User: The target is a CBS domain containing protein from Pseudonocardia.

Target sequence: MATTTERPAPDDPVRRILRAPVASIPAERSAREVAEELVADEVGAVLVDGSHGPVGIVSERDVVTALATGSDLDRLQAADLMSTELVWADPDDGIGDVARRMREANVRHMPVRGTSGAVAGIVSVRDVLDVLAAPAD

Starting nanobody, numbered sequentially: EVQLVESGGGLVQPGRSLTLSCAASGFTYPIDLMGWYRQAPGKQRELVAAITNDGTIYADSVKGRFTISRDNAKNSIYLQMNSLRPEDTALYYCAARDRANPKKNYWGQGTQVTVSS

Modelled complex:
């Protein structure tokens, strides 16, 4: 897998910059437990478990927003914080196309489809920006 | 005006069943989540079950006993509650989130379920 020394380009597939594994958490866990999972995870988002795969996503921004608006993180649950309309990428989607879709859907993270309904990983707007804004020297 | 109207609560003996209903009206945007929360005396309101476009959610305490379903034609959800226990005693609230306000639940007034001998 370290078969290239070249930086990813906007036309490259998103599988080159996805992060894995992706943490997930039961929907009834507290927002504080979500925050603890986010601190332990380098991705900046966690998926929320449903009966048949993920049903939502919670980002660091979601937790910060809840705190800033006066919510009690010990009373809120992951289901209360989560975004429920997941915006999925396929592993072969172009990085530039993923960036456009993030902007259009107003999301900063997209889960990436794996095989048999699994999640291959997650891509963040930061990862996409690292590709698009890479310094040329 | 958005409204969520619950019905079906009541007093039942342990081991019996109830079905809760919730009808939604007044939504102008797609509904991304509908579900049931409950609040027992002295406890925090907690998720019981929900339906999203990506699937269903059940709290661990009700898995195998409760079933949520949705009738899109009526903008309604149902909670079939089997094998009721005294611990299920609570005020049950319908909740919904639409596309325009994805972080904000609309709430019903609640319907009381009491499980007692």
């Amino acid at each position: 897998m370290a078969t290239t020394t070249e930086r990813p380009a906007p036309d490259d597939p998103v599988r080159r910059i996805l992060r894995a594994p992706v943490a997930s958490i039961p929907a009834e866990r507290s927002a504080r437990e979500v925050a603890e999972e986010l601190v332990a995870d380098e991705v900046g988002a966690v998926l929320v478990d449903g009966s048949h795969g993920p049903v939502g996503i919670v980002s660091e921004r979601d937790v910060v927003t809840a705190l800033a608006t006066g919510s009690d993180l010990d009373r809120l649950q992951a289901a209360d914080l989560m975004s429920t309309e997941l915006v999925w990428a396929d592993p072969d989607d172009g990085i530039g196309d993923v960036a456009r879709r993030m902007r259009e859907a107003n999301v900063r993270h997209m889960p990436v489809r794996g095989t048999s309904g699994a999640v291959a990983g997650i891509v963040s707007v930061r990862d996409v920006l690292d590709v698009l804004a890479a310094p040329a020297d | 005006e958005v409204q969520l109207v619950e019905s079906g609560g009541g007093l039942v003996q342990p081991g019996r069943s109830l079905t809760l209903s919730c009808a939604a009206s007044g939504f102008t945007y797609p509904i991304d989540l509908m579900g049931w929360y409950r609040q027992a005396p002295g406890k925090q309101r907690e998720l019981v079950a929900a339906i999203t476009n990506d699937g269903t959610i059940y709290a661990d305490s009700v898995k195998g006993r409760f079933t949520i379903s949705r009738d899109n034609a009526k903008n309604s959800i149902y909670l079939q509650m089997n094998s009721l226990r005294p611990e299920d005693t609570a005020l049950y609230y319908c909740a919904a989130r639409d596309r325009a306000n994805p972080k904000k639940n609309y709430w019903g007034q609640g319907t009381q379920v009491t499980v007692s001998s």

All structures and effects on binding discussed here are computed predictions, not laboratory measurements.

What does T52I+R97W do to the nanobody?

Advisor: The calculation strongly disfavors it. In the starting design, T52 in CDR2 rests against target T84, and R97 in CDR3 hydrogen bonds to the backbone of target A79. The variant has no reliably modelled binding position, so its contacts cannot show which mutation is responsible. The start remains the parent sequence.

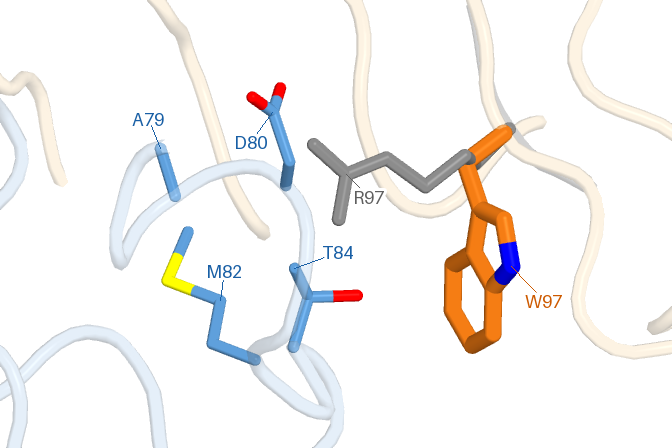
R97W is overlaid on the parent's pose near target A79, D80, M82 and T84, with the old side chain gray, the new one orange and target residues blue. Each close-up shows one of several predicted models, with close polar atoms joined by dashes; the discussion ignores those that don't recur across predictions.

User: How does D54A+K103L fare?

Advisor: Predicted affinity increases, and this design becomes the parent sequence. In CDR2, A54 keeps the aspartate's contact with target V55 but not with L86. In CDR3, K103 forms a salt bridge with target D62 and hydrogen bonds to S83 and the L81 backbone. Leucine exchanges these for nonpolar packing against target T65, A66 and L81. Elsewhere, the binder gains hydrogen bonds to target T84 and D80. Neither mutation can be credited alone.

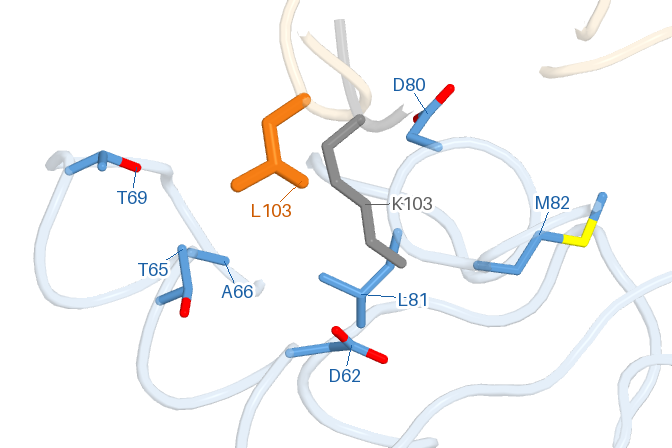
K103L is shown with target D62, T65, A66 and L81.

User: What about D32L+T56Y?

Advisor: It scores below the parent sequence. In CDR1, D32 hydrogen bonds to target T84, whereas leucine, with no polar group, leans on target E85. In CDR2, Y56 keeps the backbone pairing with target S51 but loses threonine's other hydrogen bonds to it. New contacts from binder N53 to target T84 apparently do not compensate.

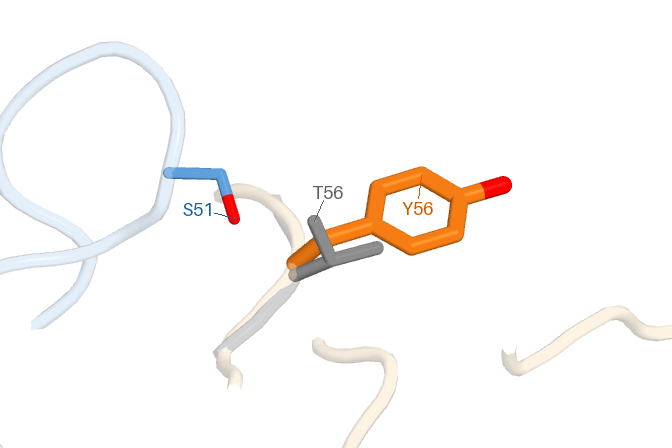
T56Y is shown beside target S51.

User: And G55L+L103N?

Advisor: This pair is predicted to be very damaging, and no dependable complex emerges. In the parent sequence, G55 in CDR2 only grazes target V55, while L103 lies against target T65, A66 and L81. Leucine may crowd the CDR2 loop, and polar asparagine may replace the packing at 103 poorly, though both are inferences.

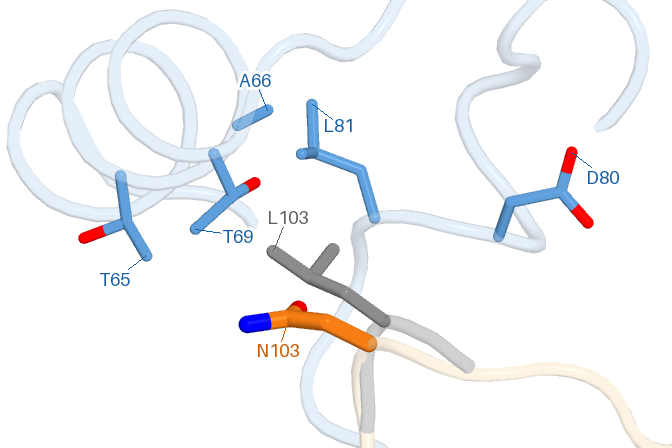
L103N is overlaid on the parent's pose near target T65, A66 and L81.

User: What happens with G55S+N105H?

Advisor: Predicted affinity decreases. Binder S55 brushes target S51 and H52 as well as V55. In CDR3, H105 keeps asparagine's hydrogen bond to target D80 and adds packing against it. These contacts do not explain the decline. One possibility is that CDR2 prefers a backbone shape that glycine adopts more easily.

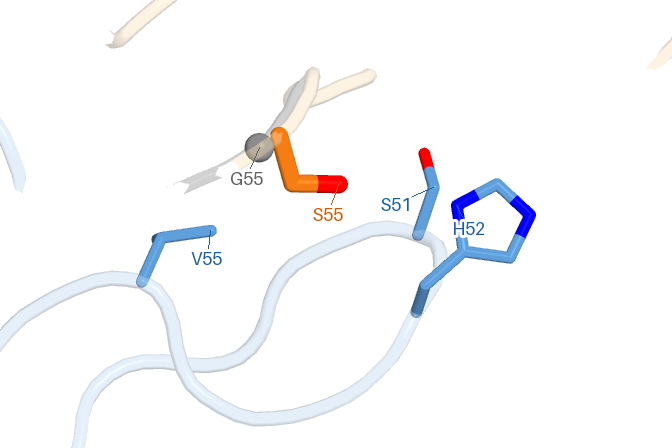
G55S is shown with target S51, H52 and V55.

User: How does T56Y+R99Y compare?

Advisor: It is predicted to be tolerated, scoring about level with the parent sequence, which stays in place. Y56 retains backbone hydrogen bonds to target S51, though threonine's side-chain bond is gone. In CDR3, Y99 gives up arginine's salt bridge and packing with target E85 and finds no lasting partner. That salt bridge therefore seems dispensable in this setting.

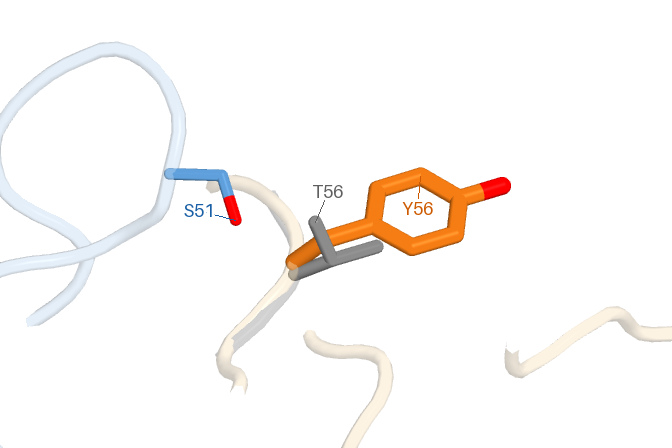
T56Y is drawn next to target S51.

User: What is the prediction for T52I+L103I?

Advisor: It scores far below the parent sequence, with no trustworthy placement on the target. T52 normally meets target T84, and L103 meets target T65, A66 and L81. Isoleucine removes the hydroxyl at 52 and moves the branch closer to the backbone at 103. Both designs containing T52I fare badly, which casts suspicion on it without isolating it.

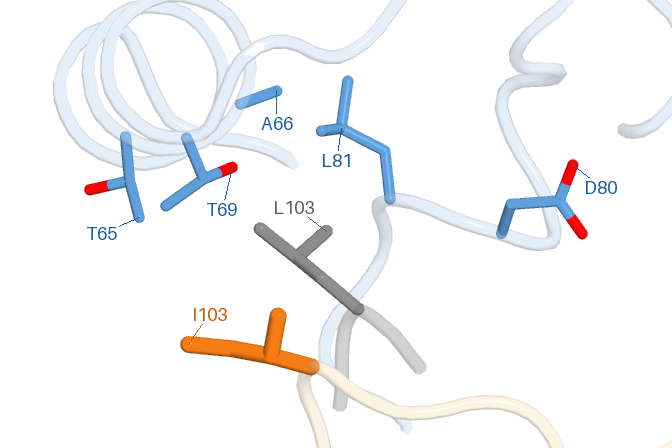
L103I is overlaid on the parent's pose beside target T65, A66 and L81.

User: What does D32I+L103K do?

Advisor: The calculation favors it, making it the new parent sequence. I32 trades aspartate's hydrogen bond to target T84 for packing against E85, and removing a negative charge near that glutamate may help. K103 gives up leucine's contacts with target T65 and A66 but restores the D62 salt bridge and the hydrogen bonds to S83 and the L81 backbone. Binder R97 also gains a salt bridge with target D80 while losing bonds to the D80 and M82 backbones. Favored designs have now both removed and restored this lysine, showing why a pair's outcome cannot be assigned to one member.

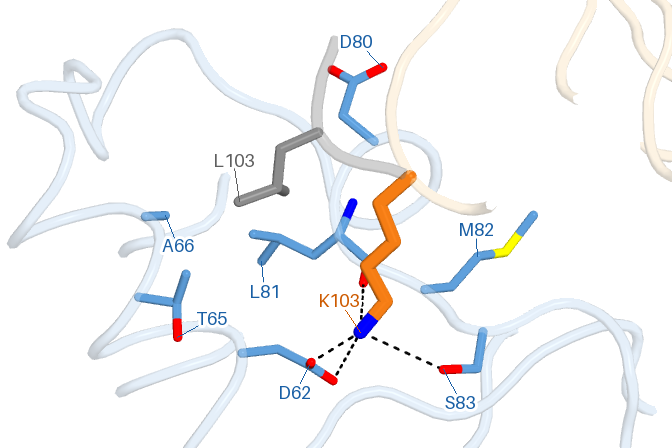
L103K is shown with target D62, T65, A66, L81 and S83.

User: And I57A+K103F?

Advisor: Predicted affinity decreases sharply. In CDR2, I57 sits against target V55, whereas alanine only skims A27, D49, G50 and V55. F103 still contacts target L81 but cannot supply lysine's salt bridge or hydrogen bonds, and binder R97 loses its salt bridge to target D80. The loss of these polar links is a plausible cause.

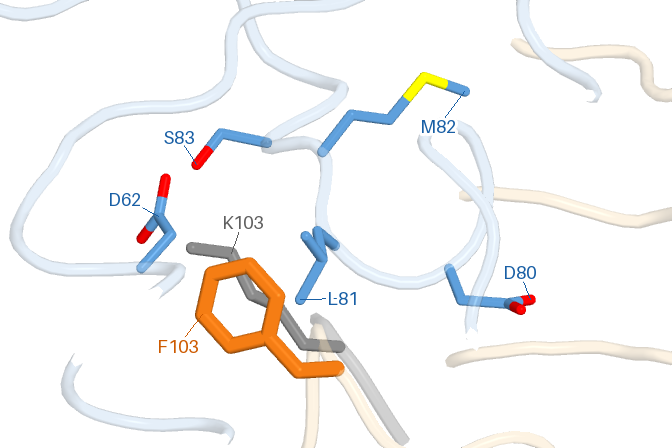
K103F is shown with target D62, D80, L81 and S83.

User: How about I32H+R97N?

Advisor: It is predicted to destabilize the complex greatly, leaving no credible bound arrangement. In the parent sequence, I32 touches target E85, and R97 engages target D80 and the A79 backbone. Asparagine is shorter than arginine and uncharged, so it probably cannot fill that role, although H32 may contribute too.

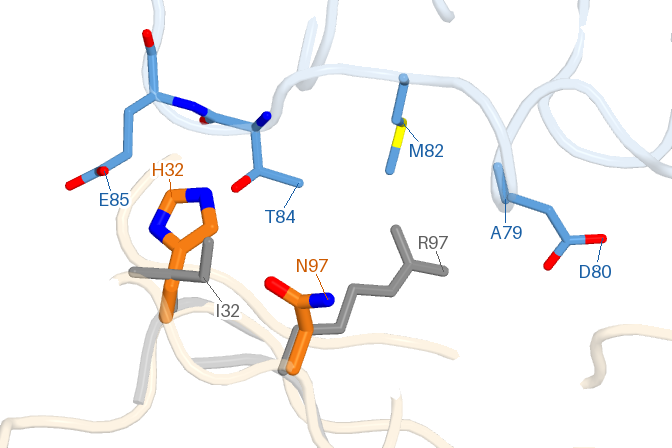
R97N and I32H are overlaid on the parent's pose near target A79, D80, T84 and E85.

User: What comes of I32T+I57A?

Advisor: It is predicted to be advantageous and becomes the parent sequence. T32 keeps isoleucine's packing against target E85 and adds a hydrogen bond from its backbone to T84. A57 again swaps packing against target V55 for glancing contacts, while binder L47 and A59 now meet target E28, perhaps because the smaller residue lets them settle closer. Binder K103 loses its bond to target S83. Since I57A is acceptable here, K103F looks the likelier liability in I57A+K103F.

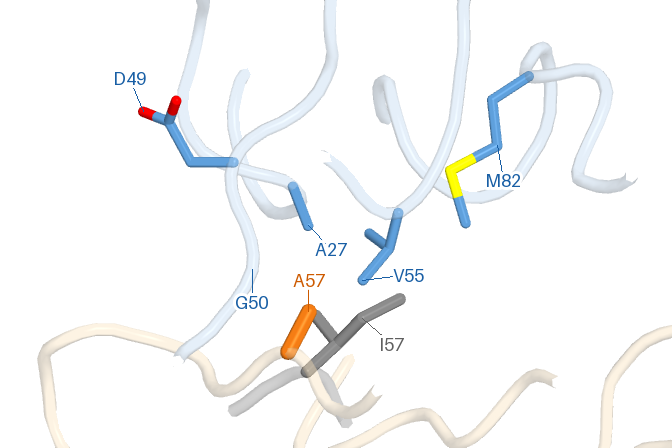
I57A is shown with target A27, D49, G50 and V55.

User: What is the effect of T52L+G55V?

Advisor: The design is heavily disfavored by the calculation, and its position on the target is uncertain. Larger hydrophobic residues replace T52, which contacts target T84, and G55, which lies just within reach of target V55. This part of CDR2 may have little room for bulk.

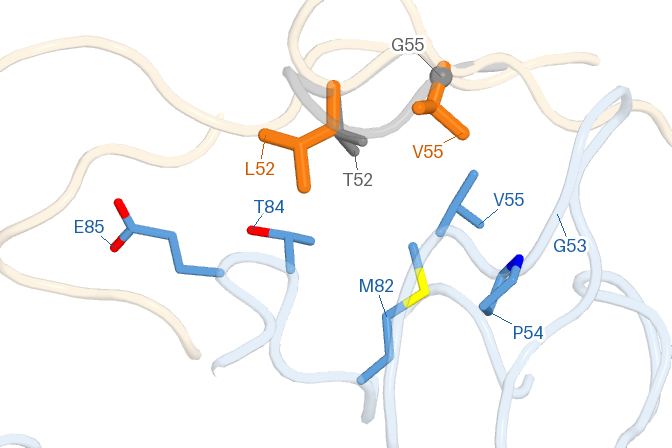
T52L and G55V are overlaid on the parent's pose near target P54, V55 and T84.

User: And L33K+N105T?

Advisor: It scores well below the parent sequence. In CDR1, K33 keeps leucine's contact with target T84, adds M82 and hydrogen bonds to the A79 backbone. T105 loses asparagine's faint contact with target D80. Meanwhile, binder R97 loses its links to target A79 and D80, and binder T32 its bond to T84. The new lysine may displace the like-charged arginine, so its added contacts could cost more than they bring.

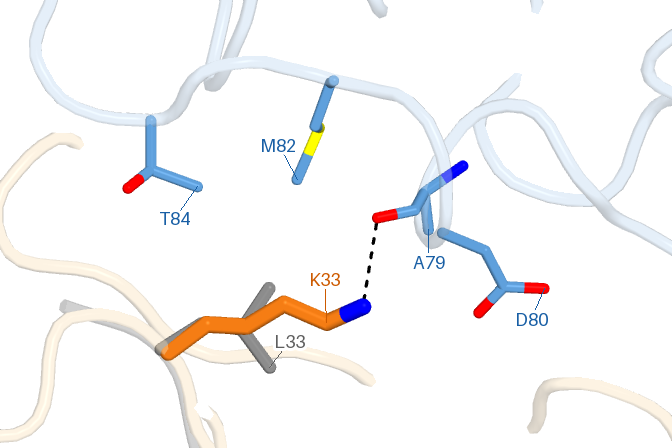
L33K is shown with target A79, D80, M82 and T84.

User: How does G55F+A59K do?

Advisor: Predicted affinity falls steeply, and the model settles on no convincing complex. Binder G55, near target V55, and A59, against target E28, both become much larger. Lysine might seem a natural partner for that glutamate, but any benefit could be masked by the loss of glycine.

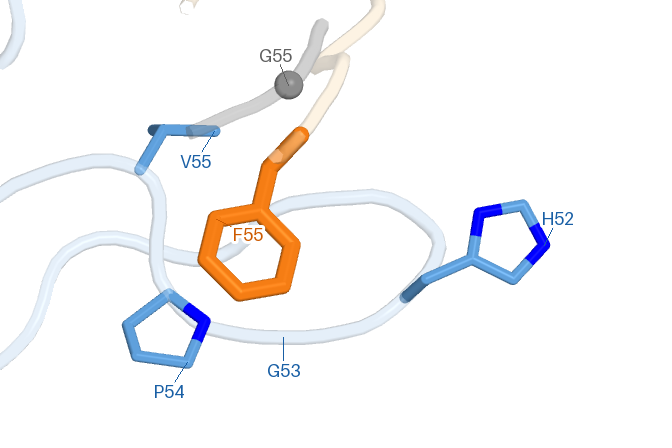
G55F is shown with target H52, G53, P54 and V55.

User: What about T56Y+Y58K?

Advisor: This is predicted to be severely damaging, with no reliable binding geometry. In the parent sequence, T56 hydrogen bonds to target S51, and Y58 only lightly touches target E28 and S51. Because T56Y is tolerated alongside R99Y, suspicion falls on Y58K, though those light contacts do not explain so large a loss.

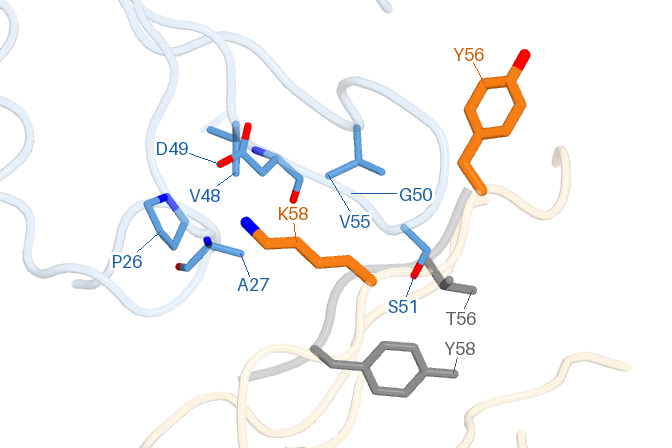
T56Y and Y58K are overlaid on the parent's pose near target A27, D49, G50 and S51.

User: What does A57F+K103W give?

Advisor: The calculation strongly disfavors it, and the nanobody docks differently. Where A57 skims target A27, D49, G50 and V55, F57 presses against S24, D49, P54 and V119. W103 loses lysine's links to target D62 and L81 and merely brushes R19 and D127. The large rings may not fit the original arrangement.

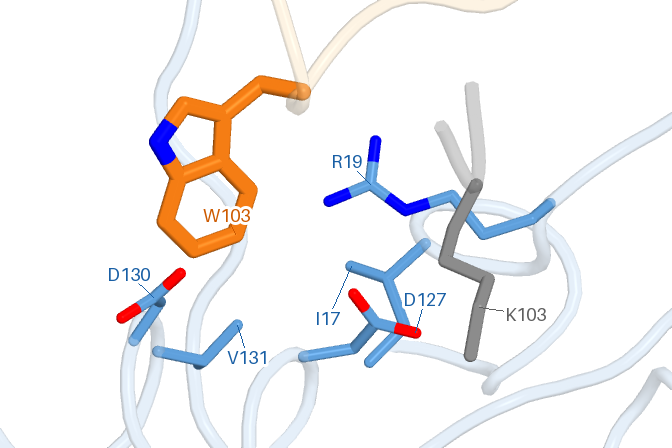
K103W is shown near target R19 and D127, with the parent overlaid on the variant's pose.

User: And T32Q+A59N?

Advisor: It scores below the parent sequence. Q32 keeps the packing against target E85 and hydrogen bonds to it, but loses threonine's backbone bond to target T84. N59 contacts target E28, as alanine does. The contacts offer no clear cause, and a new hydrogen bond evidently does not guarantee a better prediction.

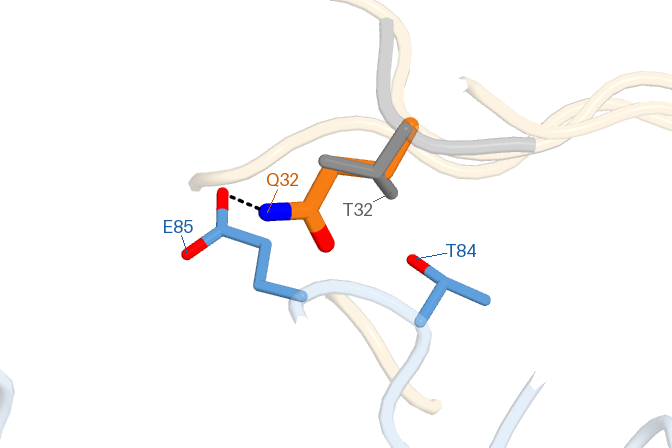
T32Q is shown with target T84 and E85.

User: How does G55A+P102L compare?

Advisor: It is predicted to destabilize the complex substantially. A55 sits against target V55 more closely than glycine does, and L102 in CDR3 grazes target M82 and T84, where proline has no persistent contact. The nanobody shifts, and its T32 loses the backbone bond to target T84. Even a methyl group at 55 may disturb the fit, though removing proline could also loosen CDR3.

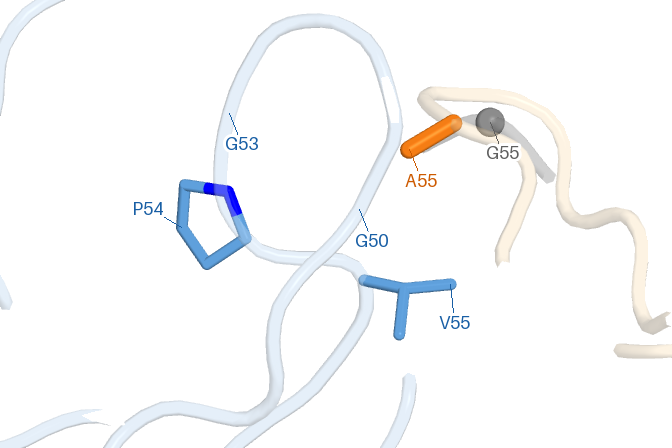
G55A is shown with target G50, G53, P54 and V55.

User: Which design ranks highest overall?

Advisor: The one from I32T+I57A, which differs from the start by D32T+D54A+I57A. It scores far above the starting design, and its interface is predicted with confidence.

Its sequence: EVQLVESGGGLVQPGRSLTLSCAASGFTYPITLMGWYRQAPGKQRELVAAITNAGTAYADSVKGRFTISRDNAKNSIYLQMNSLRPEDTALYYCAARDRANPKKNYWGQGTQVTVSS

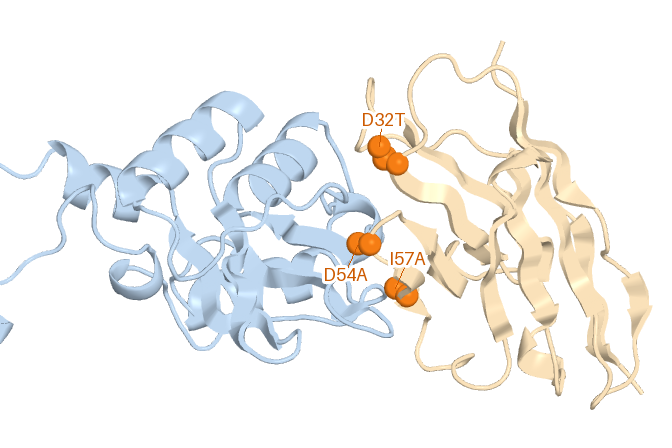
The whole final complex is shown with the target pale blue, the binder pale orange and side chains that differ from the start as orange spheres.

User: What does this target want from a binder?

Advisor: The predictions favor long, positive CDR3 side chains facing the target's acidic residues: R97 for target D80 and the A79 backbone, and K103 for target D62 and L81. Leucine is also workable at 103, and the salt bridge from binder R99 appears less important.

They also favor uncharged threonine or isoleucine at binder position 32 beside target E85, alanine at 54 and 57, and binder L33 and T52 against target T84. The backbone of binder T56 pairs with target S51. The framework contributes too, with Y37 bonding to target D80 and L47 lying against target A27, E28 and A79.

The calculation disfavors every design that replaces binder G55 or R97, or puts a larger hydrophobic residue at 52, an aromatic ring at 103, or lysine at 33, 58 or 59. Because the mutations all come in pairs, these preferences for single positions remain inferences.